The target is a putative restriction endonuclease domain-containing protein from Bacteroidota.

Target sequence: MLPEGTLSEVINNVLYMSPAPNFELQRLLSRLFTIMNVYIMENNLGECVFAPVDVFLGDSSVVQPDIIFIANANTGIIKDGKVKGAPDLIVEVLSGNKKHDLQGKKNLYEASGVQEYFIIHPDSKDVITYYLSNNTFVLQESKKEKIKSKILRKTISFL

Starting antibody Fv, numbered sequentially along each chain: VH: EVQLVQSGAEVKKPGSSVKVSCKASGGSISLSRVSWVRQAPGQGLEWMGGIYIAVQHPNYAQKFQGRVTITADESTSTAYMELSSLRSEDTAVYYCARARQLADGTIKFSWGQGTLVTVSS VL: NFMLTQPHSVSESPGKTVTISCTRSSGSIGEFFVYWYQQRPGSAPTTVIYRDSQRPSGVPDRFSGSIDSSSNSASLTISGLKTEDEADYYCQSTDIDTNEEVFGGGTKLTVL

Predicted complex (target, then binder):
Amino acid sequence: MLPEGTLSEVINNVLYMSPAPNFELQRLLSRLFTIMNVYIMENNLGECVFAPVDVFLGDSSVVQPDIIFIANANTGIIKDGKVKGAPDLIVEVLSGNKKHDLQGKKNLYEASGVQEYFIIHPDSKDVITYYLSNNTFVLQESKKEKIKSKILRKTISFL
Amino acid sequence: EVQLVQSGAEVKKPGSSVKVSCKASGGSISLSRVSWVRQAPGQGLEWMGGIYIAVQHPNYAQKFQGRVTITADESTSTAYMELSSLRSEDTAVYYCARARQLADGTIKFSWGQGTLVTVSS
Amino acid sequence: NFMLTQPHSVSESPGKTVTISCTRSSGSIGEFFVYWYQQRPGSAPTTVIYRDSQRPSGVPDRFSGSIDSSSNSASLTISGLKTEDEADYYCQSTDIDTNEEVFGGGTKLTVL
């Protein structure tokens, strides 16, 4: 087992190592997280955290999403300081190292029961959005610089 | 307990501007959103806009876009609302408000005392 | 944007229960959380309900909020009415696409 906090993921028993994100990606994530978490806190919606955090999805996969939200009704997945189960909402910013496993992550989150999955293109700021409906991710209209969340009941504009 | 204390009443002429302040006493406003709401005499509440303080990210009601500017100064724990090109129908009490999650997970909502702005010739 | 419609006034006797409605004109009432505010004469508003049905710290449990999807409305219910509950009450929601906050027109509660 790799040490806790290691910048790596296991997707269906395959190890992927990640370099640390660059400053611009971190600035984007920090800004987005701040707006999201202030809203989540002022409405007592649940728990919102940012990477690095290990999320265990079944026996074969451990991911480190950039931002996760766990609704109040789902906080039972937080066990022994770890996330063991599907968060309700996942946000990830695309990096060059992640392009090839994008479909694999989409399939993993779908199968795990993640309700909403947002993928941000770091240059264009386009947001690919999936909502889970009948156990299948349904692709939504792309939004620029916005995250429209049904479970948060909020459109979060970030820059 | 943190209170929101607003600047005092103002009398303004049409075409001028007003800047209302909203100071958080006894604490920081950095990790909160401040909203601005007004109420004309005998009328209901009307949202003007708000700001996420830590990232200086304002949003405005369409009705006031181009006339309202909402800012904050973290060093003084003060939010500001400036309304320009004043008209008589801008006569109202202006309120600031915010929500804060307490340590036990409950939510405390705070409203400023209100600032009467009278626009008359 | 949508409108939120409230009755202009309601009245009820001390000790009884009153319900104030808030009906959304277009789109679903469930698209965004509903908030309720109390405003006594000459005073700033206070928040009495957030997130459809939750009470902020310090609000008595005789205040409750609910959502009725079939009538596309929210309700504020005040049980065990007291004379101090005499106030104007406003509902509020948000247009999720524009983030514009929309208030209802307000309801004057008289406790007779």

All structures and effects described here come from computation, and none has been measured in an experiment.

Round 1 makes the light-chain change I96M in CDR-L3, which is predicted to be advantageous. I96 lies against target K148 and K154 and forms a backbone hydrogen bond to target T155. M96 keeps all of this and also reaches target R153. The longer, unbranched side chain probably fits better along the aliphatic stems of these basic residues. This variant becomes the template, the best design so far, on which further changes are made.

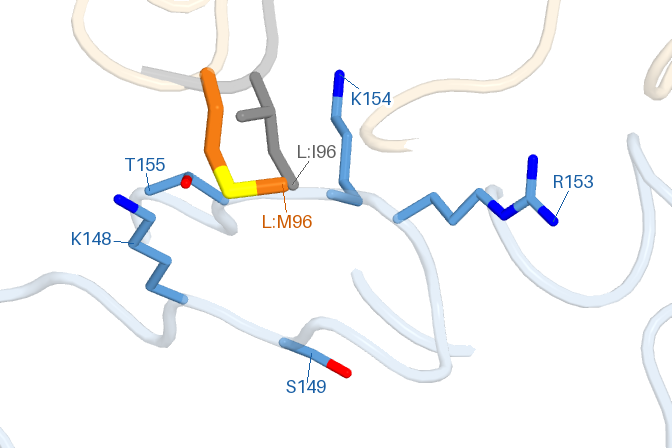
Light-chain I96M with target K148, S149, R153, K154 and T155, showing the old side chain in gray, the new one in orange and target residues in blue. These views use one predicted model apiece and draw its polar contacts as dashes; the text goes by what most predictions agree on, which may be fewer bonds.

Round 2 tries light-chain D52Y in CDR-L2, and the predicted effect is damaging. D52 forms a salt bridge with target R153. Tyrosine still hydrogen-bonds to that arginine and rests against it, but these contacts apparently do not make up for the missing negative charge. Elsewhere, heavy-chain H57 loses its hydrogen bond to target R31. The template keeps D52.

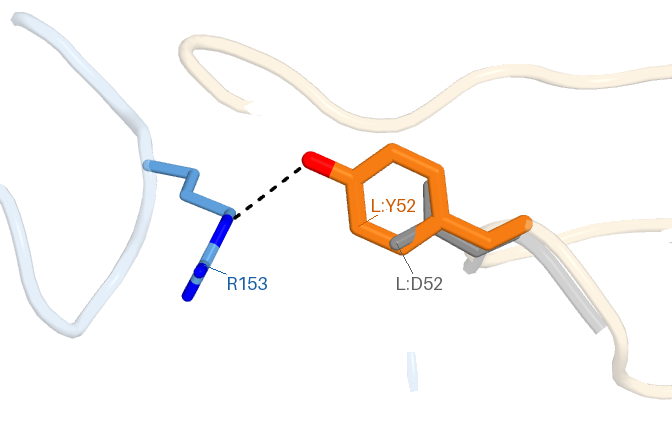
Light-chain D52Y beside target R153.

In round 3, light-chain F33E in CDR-L1 is predicted to be severely damaging. In the template, F33 sits against target Y39, L45 and R153. The variant cannot be placed reliably on the target, so its contacts are unknown. A likely cause is the cost of burying a carboxylate beside an aromatic ring and a leucine, even with an arginine nearby. The change is dropped.

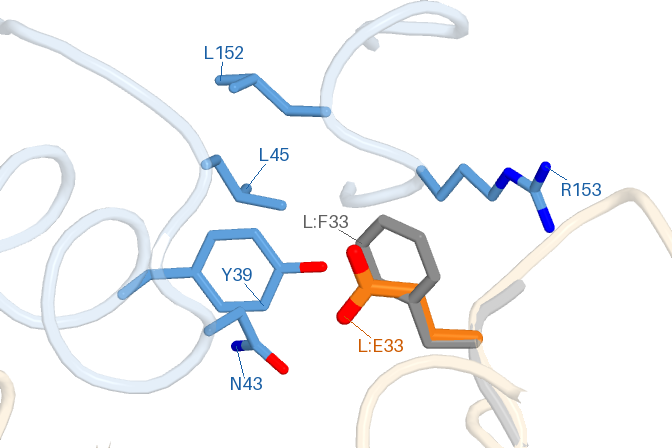
Light-chain F33E laid onto the template's pose, with target Y39, N43, L45, L152 and R153.

Round 4 moves to the light-chain framework with Y50T, a change predicted to be very damaging. Although it lies outside the CDRs, Y50 leans on target N43. No dependable binding arrangement emerges with threonine, whose short, branched side chain may be unable to span the distance that the ring covers. Y50 stays.

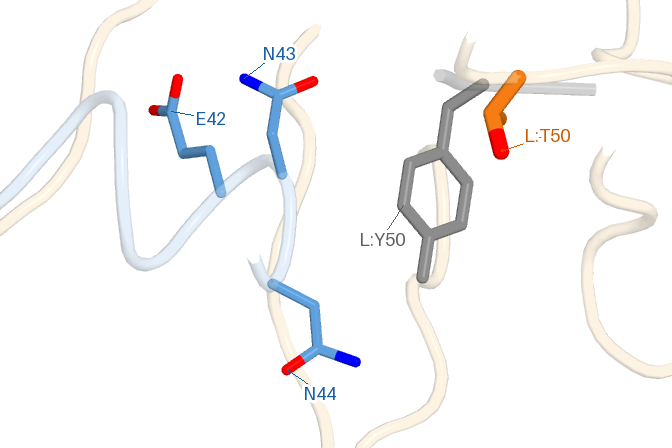
Light-chain Y50T near target E42, N43 and N44.

Round 5 tests light-chain Y50Q at the same position. This too is predicted to be highly damaging, and the modelled complex is again too uncertain to interpret. Glutamine is longer than threonine and could in principle hydrogen-bond to target N43, yet it also fails to stand in for tyrosine. Together, the two rounds suggest that the broad aromatic surface is what matters. The template is unchanged.

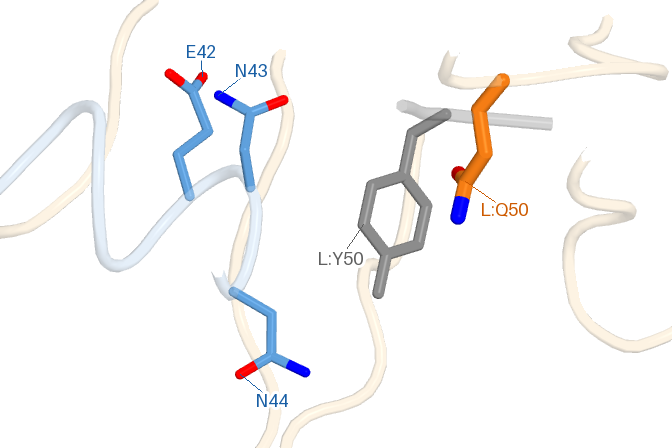
Light-chain Y50Q near target E42, N43 and N44.

Round 6 introduces light-chain F33L, and the prediction is that it is advantageous. Leucine keeps the contacts with target Y39 and R153 and exchanges target L45 for N43. The surroundings shift as well: light-chain F32 gains a backbone hydrogen bond to target R153, light-chain E101 gains a salt bridge with target K154, and light-chain R51 stops packing against target N43. Read alongside F33E, this suggests that the site suits a nonpolar side chain, and that a smaller one lets neighbouring residues settle against the target. L33 joins M96 in the template.

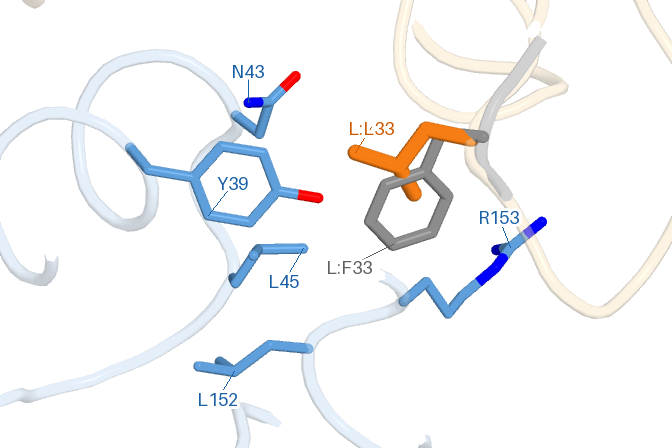
Light-chain F33L among target Y39, N43, L45, L152 and R153.

Light-chain G30Q, the CDR-L1 change in round 7, is predicted to be tolerated, with no clear gain or loss. Glycine and glutamine both hydrogen-bond to target R153 through the backbone. The added side chain finds no partner of its own, which probably explains why it matters so little. The template retains G30.

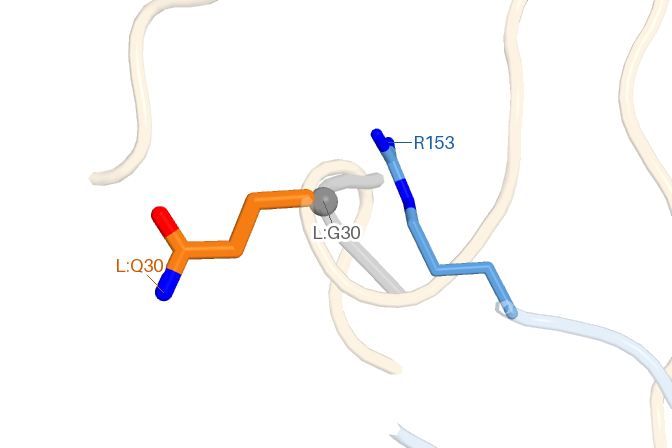
Light-chain G30Q next to target R153.

Round 8 places N99R in light-chain CDR-L3, where it is predicted to be strongly damaging. N99 hydrogen-bonds to the backbone of target T155, in a strand. With arginine, the antibody has no trustworthy position on the target. A short amide suits pairing with an exposed backbone, whereas arginine may be too long and brings positive charge to an already basic region. N99 is kept.

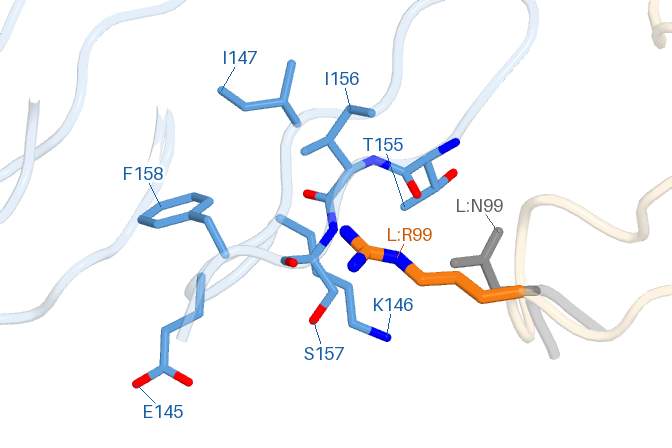
Light-chain N99R superimposed on the template's pose, with target E145, K146, I147, T155, I156, S157 and F158.

Round 9 turns to heavy-chain V55D in CDR-H2, with a severely damaging predicted effect. V55 nestles against target R31, T34 and I35 on a helix and makes a backbone hydrogen bond to that R31. Aspartate only grazes target I35 and forms no salt bridge with the arginine. Nearby, heavy-chain H57 loses its hydrogen bonds to target R31 and the target S157 backbone, along with its contact with target F158. Nonpolar packing by valine seems to hold this whole stretch of loop in place, and V55 remains in the template.

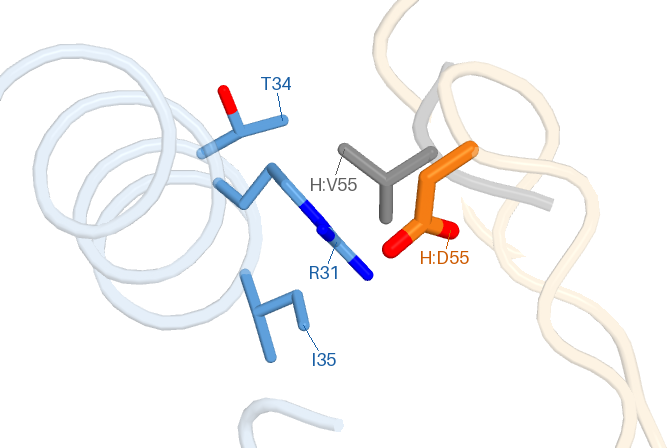
Heavy-chain V55D with target R31, T34 and I35.

In round 10, light-chain F32S in CDR-L1 is predicted to be advantageous. Both residues make the same backbone hydrogen bond to target R153, so the contacts do not explain the gain. They indicate only that the ring is not needed for that bond. S32 is carried forward with L33 and M96 as the new template.

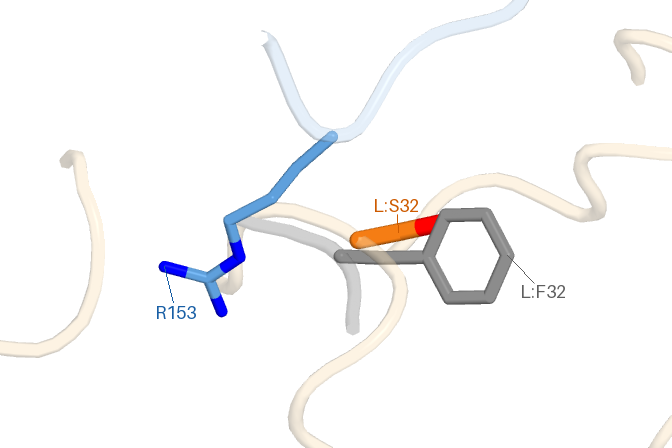
Light-chain F32S beside target R153.

Round 11 follows with light-chain S32G, which is predicted to be neutral. The backbone hydrogen bond to target R153 persists even without a side chain. Farther away, heavy-chain H57 no longer rests on target R31 and heavy-chain G105 loses its backbone hydrogen bond to target N44, at no evident overall cost. With nothing gained, the template keeps S32.

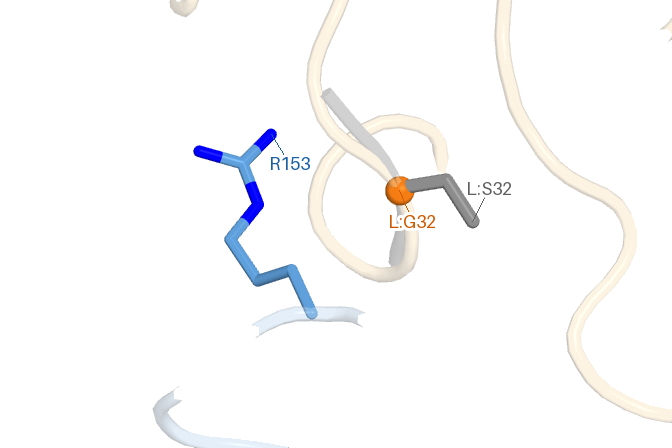
Light-chain S32G beside target R153.

For round 12 the change is light-chain T94D in CDR-L3, predicted to be tolerated but of no benefit. T94 only brushes target K154, whereas D94 forms a salt bridge with it. At the same time, light-chain E101 loses its own salt bridge to that lysine. One acidic partner appears simply to replace another, and the change is not adopted.

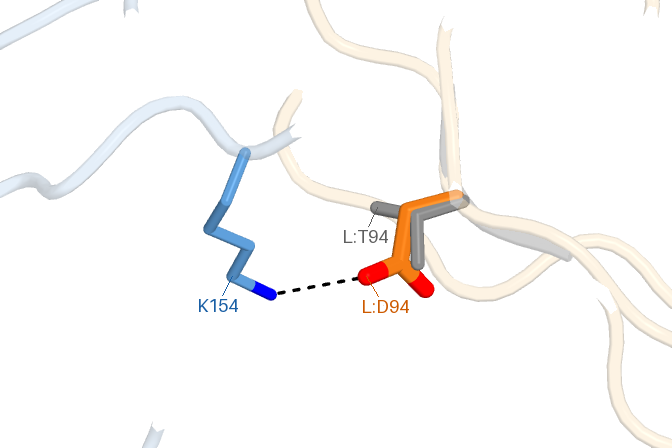
Light-chain T94D with target K154.

Round 13 examines heavy-chain H57F in CDR-H2, and the predicted effect is neutral. Phenylalanine covers the same target residues as histidine: R31, I35, S157, F158 and L159. It gives up the hydrogen bonds to target R31 and the target S157 backbone, while light-chain N99 picks up one to S157. Ring packing may be the main contribution here, or the new bond may offset the losses. H57 stays.

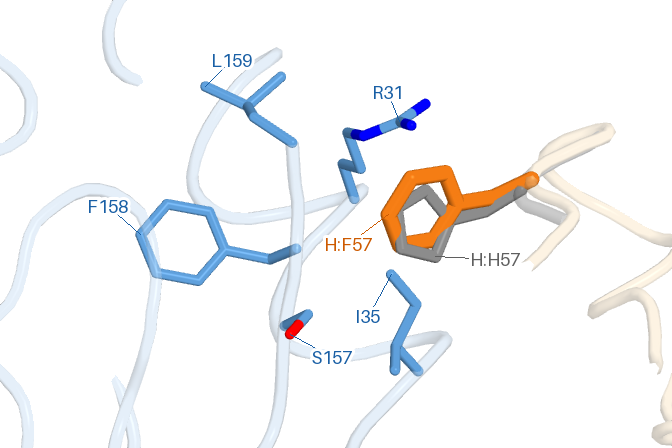
Heavy-chain H57F among target R31, I35, S157, F158 and L159.

Light-chain E31S in CDR-L1, tried in round 14, is predicted to be tolerated and leaves the design about where it stands. Glutamate and serine each make only glancing contact with target R153. The glutamate forms no salt bridge there, so there is presumably little to lose with its charge. The template keeps E31.

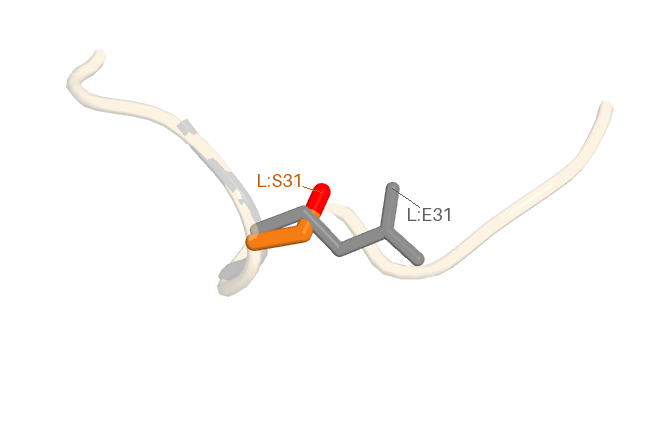
Light-chain E31S, with no target residue close enough to be drawn.

The best design of the series carries light-chain F32S+F33L+I96M. It is predicted to be far better than the starting design, and its interface is modelled with confidence.

Final sequence: VH: EVQLVQSGAEVKKPGSSVKVSCKASGGSISLSRVSWVRQAPGQGLEWMGGIYIAVQHPNYAQKFQGRVTITADESTSTAYMELSSLRSEDTAVYYCARARQLADGTIKFSWGQGTLVTVSS VL: NFMLTQPHSVSESPGKTVTISCTRSSGSIGESLVYWYQQRPGSAPTTVIYRDSQRPSGVPDRFSGSIDSSSNSASLTISGLKTEDEADYYCQSTDMDTNEEVFGGGTKLTVL

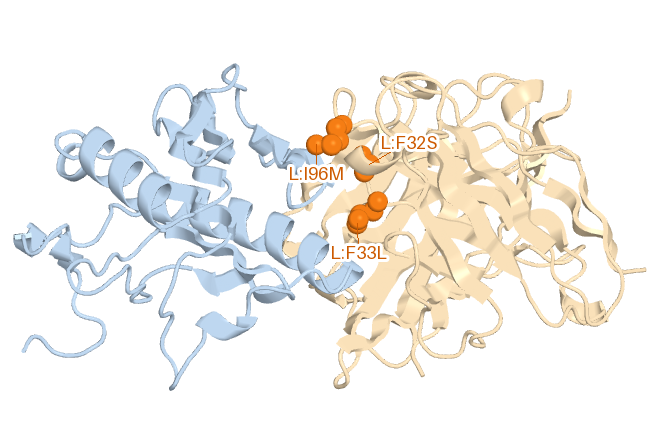
The whole final complex, with the target in pale blue, the binder in pale orange and the side chains of light-chain F32S+F33L+I96M as orange spheres.

The predictions favor a binder that meets the target's basic patch of K148, R153 and K154 with both charge and nonpolar surface. Acidic light-chain D97, D52 and E101 pair with these residues respectively, and flexible light-chain M96 lies along them. Light-chain positions 30 and 32 hold target R153 through their backbones and accept more than one side chain, with small residues preferred over phenylalanine at 32. Beside this patch, the short amide of light-chain N99 suits the backbone of target T155.

Along the target's helical surface, the predictions favor nonpolar or ring-shaped side chains: valine at heavy-chain 55, histidine or phenylalanine at heavy-chain 57, leucine at light-chain 33 and tyrosine at light-chain 50. Heavy-chain Y52 and CDR-H3 also contact the target between I35 and N44, although no round tests them.

The changes to avoid are those that put an acid at light-chain 33 or heavy-chain 55, replace the ring of light-chain Y50 with a smaller polar group, trade away the charge of light-chain D52, or put arginine at light-chain 99. An acidic residue near a target arginine or lysine is not enough in itself: it appears to help only where it reaches a partner that is not already paired and displaces no nonpolar packing.